# Minibinder changes against the SMI1-KNR4 cell-wall protein

The target is the SMI1-KNR4 cell-wall protein from Pontibacter lucknowensis.

Target sequence: MGLKCEGSTIESIEKEQNKRGIRLPKAYKDFLRVCGEGAAQLFCGDVIELRHLDYINDSGRETYEAAFGQKCPSNIFFILEHHGYSYCYFKLNDGDNPDLYLLVYGDEVTNELFGKIDHLLDYKIGLLKK

Starting binder sequence: MGKLEDLEYILENVDELSVDEVKEKVEDFFKDNPELLEFARKQFERIKKTFDDPDIIKRQFIYKAIYIYLPYKRR

Folding the sequences together gives this model.
């Protein structure tokens, strides 16, 4: 199977961390090294690229606040946006392999534990094998 | 303001419409609600500045318009 994944460089990840004044978890940085510049087949319809993190987080924080009427906690970091209504995030400084949460702001609003980044990868790979 | 079906129609025909045509139709849909219209315009500018591909811009915007409308409809 010819999956086309393009990874981010160590240098680009370091620049993103420095720009934001944060340390990203190892599991997410490993993901970025594999798919941070795109994985069109595996993540079809998702926005996941390192270069789009400003968009993902601005949109995600706005959606969180619209959904809950509360300021989005500063330690929430969004890594995936799907069609403007579904987002994955983790909490900063929650270890090297933090839990992922799925925020959905659709007809119903949910904000639930999804799993880990490798569970997200397994889920997406499973969709391709269907 | 119209019905969800009007936004769904735009999505169903998105390949036949330009970016500008989608923008105009979504703005027309929200024209009688200034708060939602302003929010939709903000989303369009964010999307347009983020993406280069017109097909992505169109789809991201119309999906966002639908999900702006759905929570408002519940209220």
């Amino acid at each position: 199977m010819g999956l086309k994944c393009e990874g981010s460089t160590i240098e680009s990840i370091e620049k993103e961390q420095n720009k934001r004044g944060i340390r990203l978890p190892k599991a997410y940085k490993d993901f970025l090294r594999v798919c941070g510049e795109g994985a069109a087949q595996l993540f079809c319809g998702d926005v996941i690229e390192l270069r789009h993190l400003d968009y993902i987080n601005d949109s995600g924080r706005e959606t969180y606040e619209a959904a809950f009427g509360q300021k989005c906690p500063s330690n929430i970091f969004f890594i995936l946006e799907h069609h403007g209504y579904s987002y994955c995030y983790f909490k900063l400084n929650d270890g090297d392999n933090p839990d992922l949460y799925l925020l959905v702001y659709g007809d119903e609003v949910t904000n639930e534990l999804f799993g880990k980044i490798d569970h997200l990868l397994d889920y997406k790979i499973g969709l391709l094998k269907k | 303001m119209g019905k969800l079906e009007d936004l769904e129609y735009i999505l169903e025909n998105v390949d036949e419409l330009s970016v500008d045509e989608v923008k105009e139709k979504v703005e027309d849909f929200f024209k009688d609600n200034p708060e939602l219209l302003e929010f939709a315009r903000k989303q369009f500018e964010r999307i347009k500045k983020t993406f280069d591909d017109p097909d992505i811009i169109k789809r991201q915007f119309i999906y966002k318009a639908i999900y702006i409308y759905l929570p408002y409809k519940r209220r």

All structures and binding effects described here are computer predictions, not laboratory measurements.

## Helix 4 and the loop leading into it

What happens when the binder's Tyr63 changes to Ser and Arg74 to Tyr? Both sit in helix 4, where Tyr63 rests on the target's His83 and Arg74 hydrogen-bonds to the target backbone at Gly106 and Asp107.

Result: The mutant ranks lower than the starting design and has no reliable placement. Losing either the ring or the arginine could be responsible.

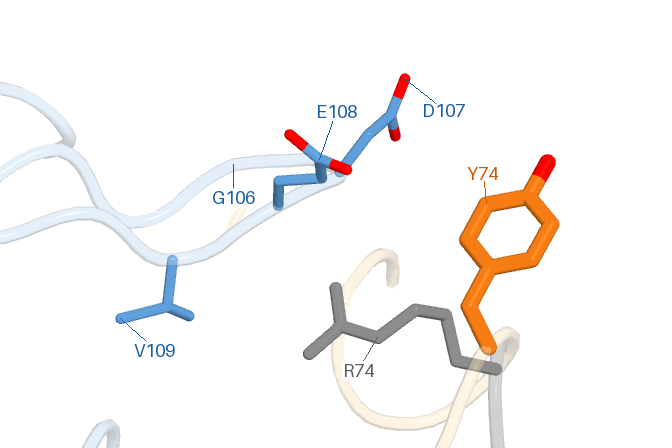
Arg74 to Tyr near target Gly106, Asp107, Glu108 and Val109, with the old side chain gray, the new one orange and target residues blue. Throughout, dashed lines are the polar contacts of just the one model drawn; the text follows the consensus of the predictions, so the two can differ.

How does the binder fare with Tyr67 changed to His? This helix 4 tyrosine lies against the target's Tyr85 and Gly106.

Result: Predicted affinity is about the same, and the running best stays. His67 touches Tyr85 but not Gly106, so a smaller ring seems adequate.

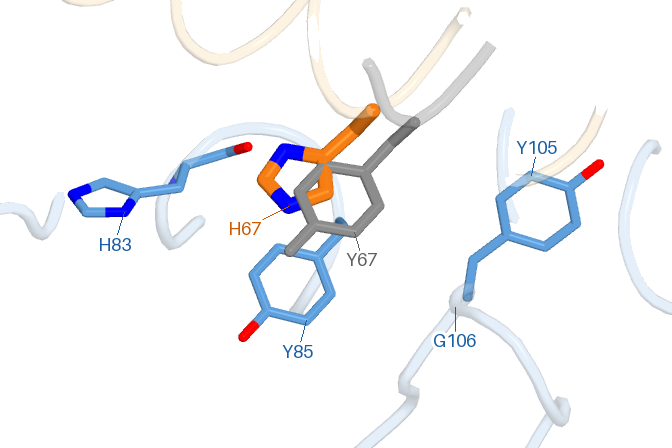
Tyr67 to His, with target His83, Tyr85, Tyr105 and Gly106.

What about changing Arg74 to Leu, at the binder's link to the target's Gly106 and Asp107?

Result: Predicted affinity decreases, and the binding position becomes uncertain. A greasy side chain probably suits this polar, acidic loop poorly.

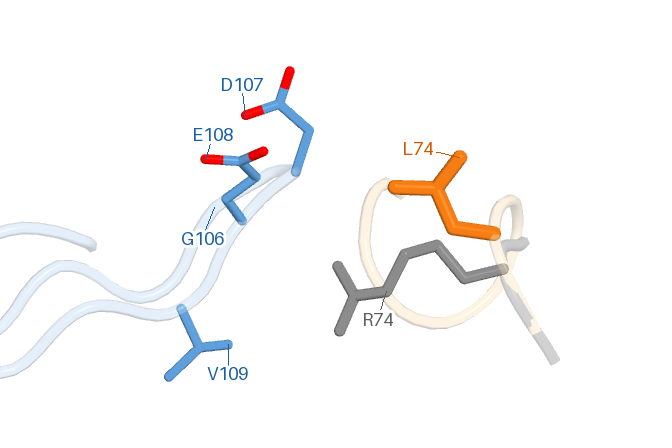
Arg74 to Leu, with target Gly106 through Val109.

What follows from changing Phe51 to Leu? This binder loop residue nestles against the target's Val47, His52 and Tyr55.

Result: The change is predicted to impair binding, with no dependable arrangement of the complex. Leucine is hydrophobic too, but may lack the flat face this patch needs.

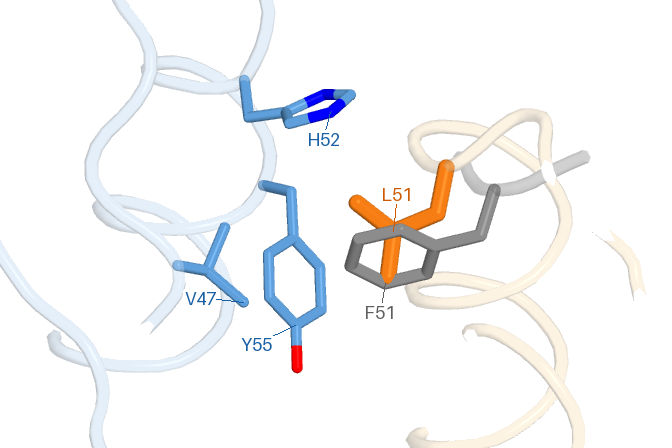
Phe51 to Leu, with target Val47, His52 and Tyr55.

And if the binder's Arg74, hydrogen-bonded to the target's Gly106 and Asp107, changes to Asn?

Result: The mutant ranks about level and is not kept. Asn74 only grazes Asp107, so the arginine's bonds appear dispensable. Given the leucine outcome, being polar may matter more.

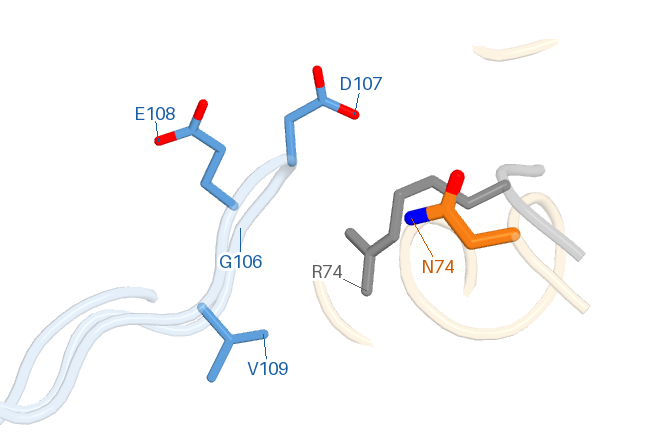
Arg74 to Asn, with target Gly106 through Val109.

What do Gln60 to Glu and Leu70 to Pro do together in the binder's helix 4? Gln60 hydrogen-bonds to the target's Tyr55 and Glu81, while Leu70 brushes its Asp107.

Result: The ranking hardly moves, and the running best stays. The mutant has no trustworthy placement, so this is weak evidence of tolerance. Glutamate could repel Glu81 and proline tends to disrupt helices, which leaves the tie unexplained.

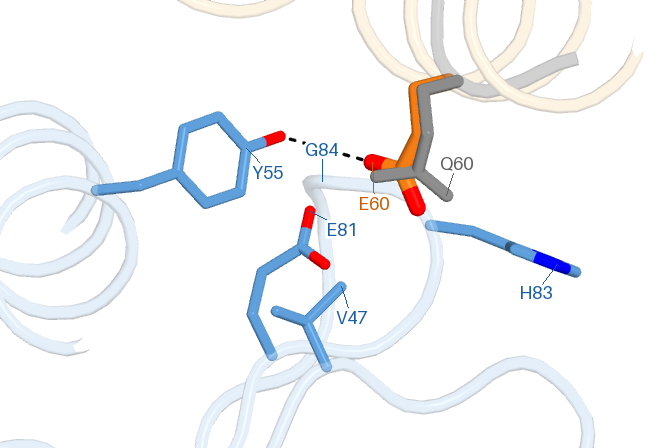
Gln60 to Glu, with target Val47, Tyr55, Glu81, His83 and Gly84.

## Around the target's Tyr55, Glu62 and Tyr85

How do Gln43 to Glu and Arg46 to Asn affect the binder's helix 3? Gln43 hydrogen-bonds to the target's Glu62. Arg46 forms a salt bridge with that glutamate and leans on the target's Tyr55 and Asp58.

Result: Predicted affinity decreases, and how the proteins meet is unclear. Adding a negative charge and removing a positive one plausibly both hurt beside an acidic helix, though their effects cannot be separated.

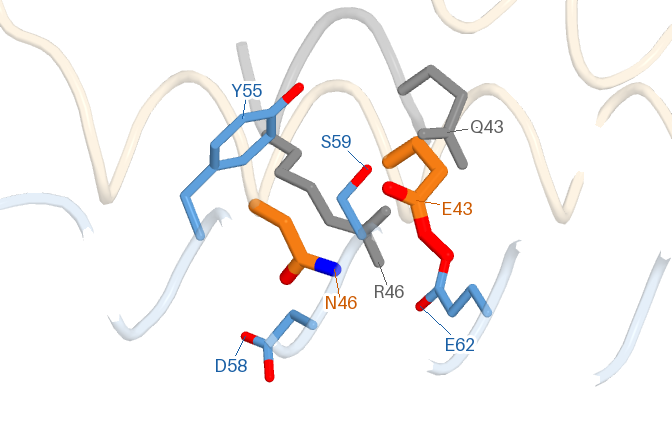
Arg46 to Asn and Gln43 to Glu, with target Tyr55, Asp58, Ser59 and Glu62.

What if the binder's Phe51 changes to Tyr and Tyr63 to Phe? The first ring contacts the target's Val47, His52 and Tyr55, and the second its His83.

Result: This mutant ranks lower, without a convincing docked position. One ring gains a hydroxyl and the other loses one, and either could be the cause.

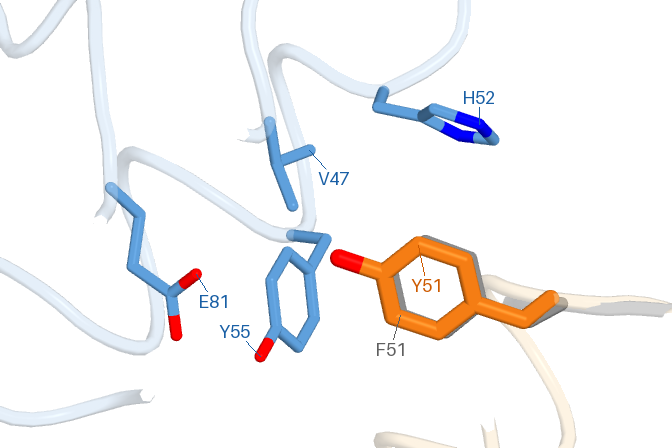
Phe51 to Tyr, laid onto the earlier design's pose, with target Val47, His52, Tyr55 and Glu81.

What does Phe51 to Tyr do alone, against the target's Val47, His52 and Tyr55?

Result: It is predicted to impair binding, again leaving the placement in doubt. The patch may have no room or suitable partner for a hydroxyl. This change could account for the previous loss, so the effect of Tyr63 to Phe remains unknown.

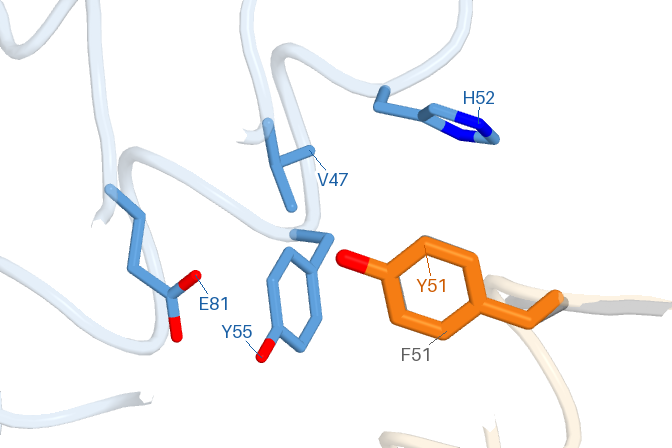
The single change Phe51 to Tyr, laid onto the earlier design's pose, with target Val47, His52, Tyr55 and Glu81.

How about Tyr67 to Met, where the binder meets the target's Tyr85 and Gly106?

Result: The mutant ranks lower, and its contacts cannot be read reliably. Since histidine is tolerated, the site probably prefers a flat ring to a flexible chain.

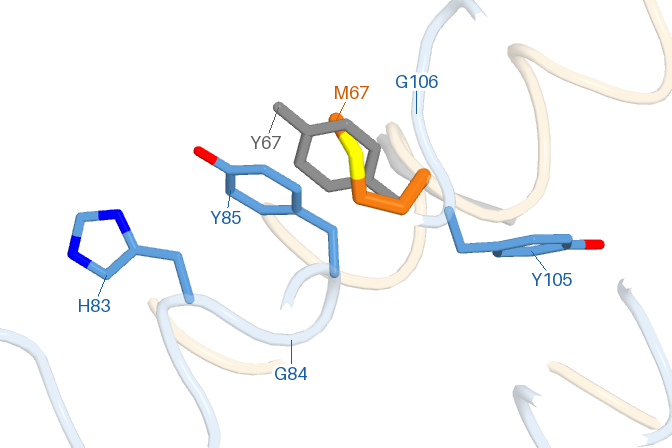
Tyr67 to Met, with target His83, Gly84, Tyr85, Tyr105 and Gly106.

What happens when the binder's Arg46 changes to Lys? The arginine pairs with the target's Glu62 and lies along its Tyr55 and Asp58.

Result: Predicted affinity decreases, with no clear binding position. Charge alone seems insufficient. Arginine's broad, flat tip may be needed to combine packing with a salt bridge.

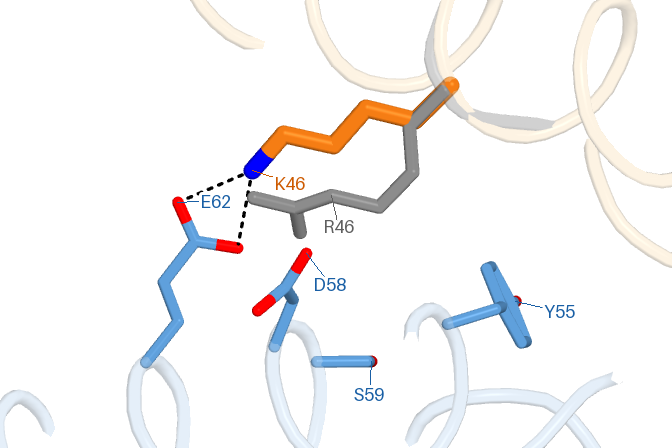
Arg46 to Lys, with target Tyr55, Asp58, Ser59 and Glu62.

What comes of changing Gln43 to Arg and Arg75 to Lys? The binder's Gln43 hydrogen-bonds to the target's Glu62, and its terminal Arg75 skims the target's Ala66 and Tyr105.

Result: The pair is predicted to impair binding, and the complex is poorly defined. Arg43 might crowd the Glu62 site, but neither change is isolated.

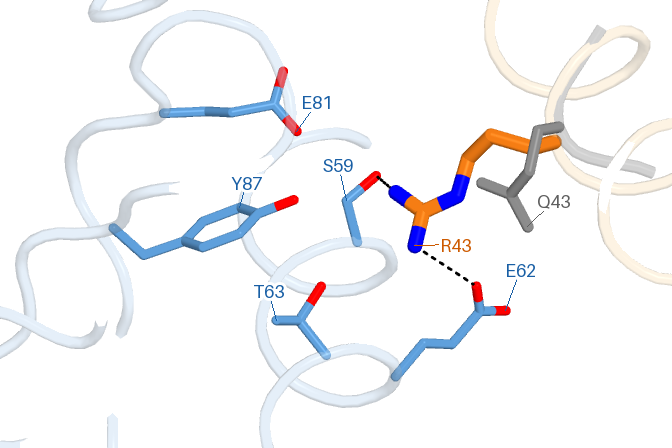
Gln43 to Arg, with target Ser59, Glu62, Thr63, Glu81 and Tyr87.

And Phe51 to Ala, at the binder's contact with the target's Val47, His52 and Tyr55?

Result: It ranks lower and cannot be placed with confidence. A methyl group probably leaves the patch uncovered. Together with leucine and tyrosine, this suggests a specific fit for phenylalanine.

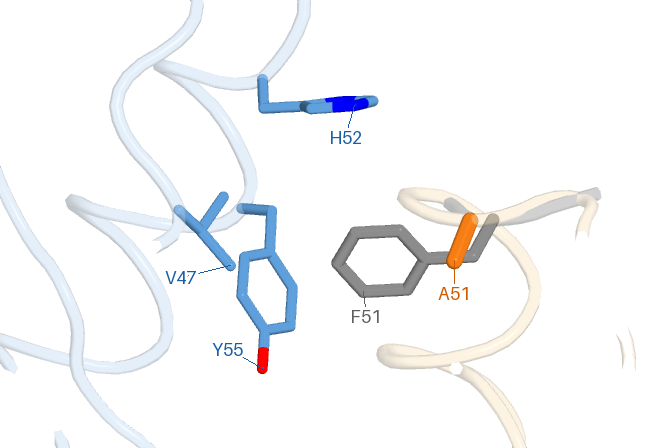
Phe51 to Ala, laid onto the earlier design's pose, with target Val47, His52 and Tyr55.

How does the binder respond to Gln60 to Trp with Tyr63 to Gln? Gln60 hydrogen-bonds to the target's Tyr55 and Glu81, and Tyr63 covers its His83.

Result: Predicted affinity decreases, and no dependable complex emerges. Tryptophan's bulk or the missing ring at 63 could explain it. The starting design is still the running best.

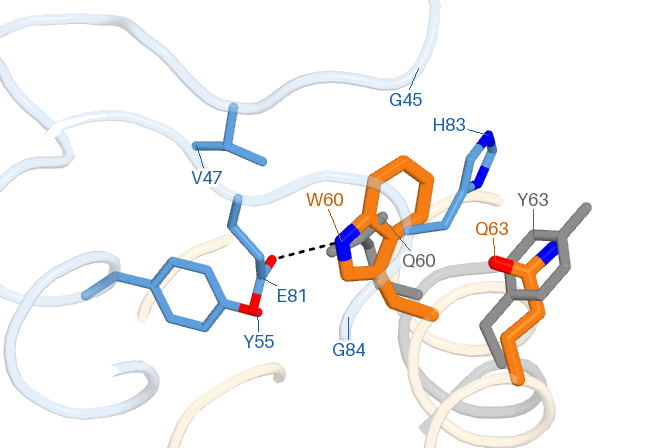
Gln60 to Trp and Tyr63 to Gln, with target Gly45, Val47, Tyr55, Glu81, His83 and Gly84.

## Helices 3 and 4 near the target's Asp107, Tyr105 and His52

What do Phe39 to Met and Leu70 to Arg do together? The binder's Phe39, in helix 3, makes glancing contact with the target's Glu62, as Leu70 does with its Asp107.

Result: The mutant ranks higher and becomes the running best. Arg70 lies against the target's Gly106 and forms a salt bridge with Asp107, while Met39 has no persistent target contact. The charge pair is a plausible reason, but neither change is tested alone.

Elsewhere, the binder's Arg46 and Tyr63 gain hydrogen bonds to the target's Ser59 and His83 respectively, and its Lys64 gains a salt bridge with Glu81. The binder's Lys42 and Gln43 lose their bonds to Glu62.

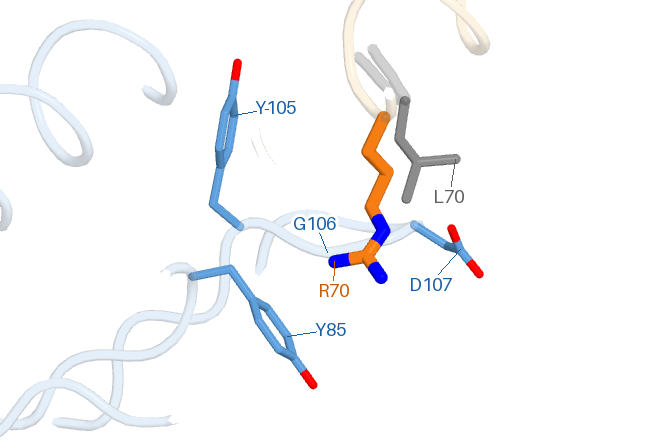
Leu70 to Arg, with target Tyr85, Tyr105, Gly106 and Asp107.

What if Pro71, which touches the target's Tyr105 from the binder's helix 4, changes to Val?

Result: Predicted affinity increases, and the change is carried forward. Val71 keeps the Tyr105 contact, and the binder's Arg74 now joins it there. The binder's Tyr67 loses a hydrogen bond to the target's Thr63 and its contact with Tyr85. Valine restores a backbone NH, which may let the helix settle better against Tyr105.

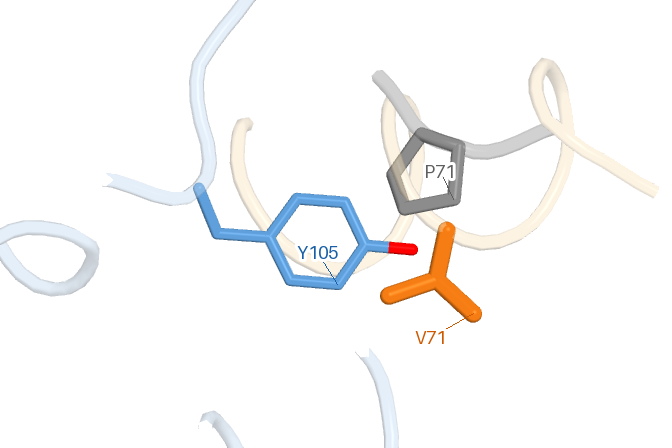
Pro71 to Val, with target Tyr105.

How does Tyr67 to Phe play out? In the running best, this binder tyrosine rests on the target's Thr63 and Tyr105.

Result: The change is predicted to improve binding and joins the running best. Phe67 keeps both contacts and adds the target's Ala66. With the hydroxyl no longer bonded to Thr63, a nonpolar ring probably fits better, consistent with the ring preference suggested by histidine and methionine.

The binder's Gln43 regains its bond to the target's Glu62, and its Arg70 reaches Tyr105. The binder's Lys64 leaves the target's Gly84 and takes over from Arg46 in bonding to Ser59.

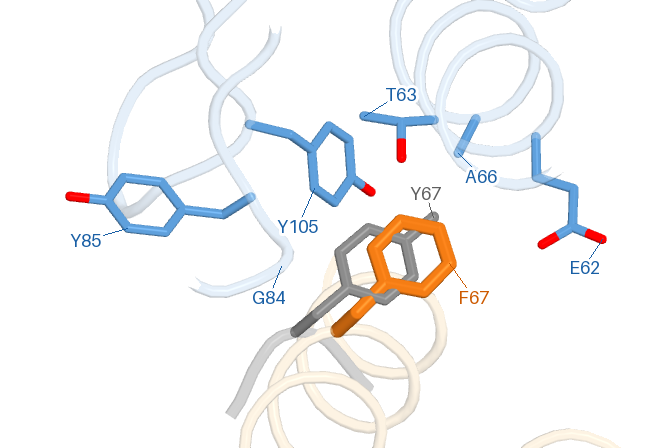
Tyr67 to Phe, with target Glu62, Thr63, Ala66, Gly84, Tyr85 and Tyr105.

What about Thr50 to His in the binder's helix 3, where the threonine sits against the target's His52 and Tyr55?

Result: The mutant ranks lower and is set aside. His50 makes a backbone hydrogen bond with the target's His52 and touches its Asp54 and Tyr55, while the binder's Phe67 picks up Glu62. These contacts do not explain the loss.

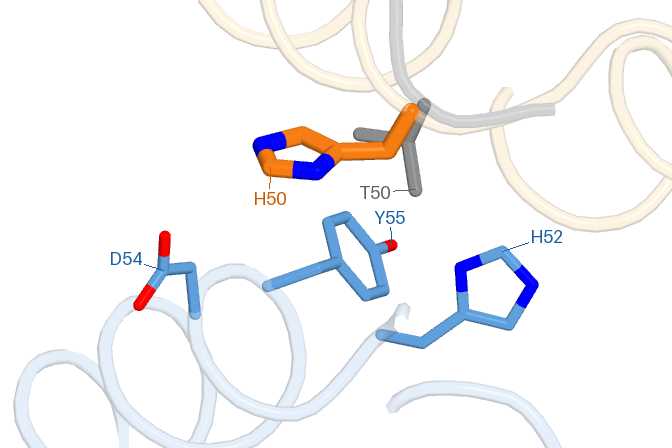
Thr50 to His, with target His52, Asp54 and Tyr55.

## What this target wants

The best design carries Phe39 to Met, Tyr67 to Phe, Leu70 to Arg and Pro71 to Val. It ranks far higher than the start, and its interface is predicted with confidence.

Final binder sequence: MGKLEDLEYILENVDELSVDEVKEKVEDFFKDNPELLEMARKQFERIKKTFDDPDIIKRQFIYKAIFIYRVYKRR

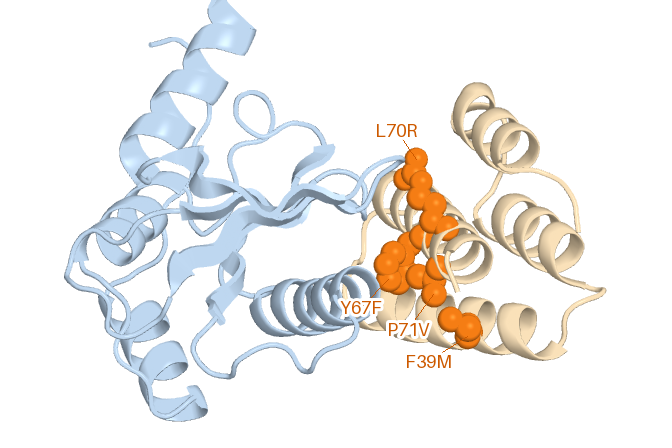
The final complex, with the target pale blue, the binder pale orange and side chains that differ from the start as orange spheres.

The predictions favor hydrophobic packing at two sites. At one, the binder's Phe51 covers the target's Val47, His52 and Tyr55, flanked by the binder's Ile47 and compact Thr50. At the other, the binder's Phe67 meets the target's Thr63, Ala66 and Tyr105, with Val71 also on Tyr105.

For the target's acidic residues, the predictions favor positive or polar partners. The binder's Arg46 and Gln43 engage Glu62, its Lys64 and Gln60 engage Glu81, and its Arg70 pairs with Asp107. Binder position 74 suits Arg or, in the starting design, Asn, while Tyr63 packs and hydrogen-bonds with the target's His83. Support is less direct for positions 43, 60, 63 and 70, changed only in pairs, and for 47 and 64, never changed.

The predictions argue against Leu, Tyr or Ala at binder position 51, Lys at 46, His at 50, Met at 67 and Leu at 74, and they prefer Val to Pro at 71.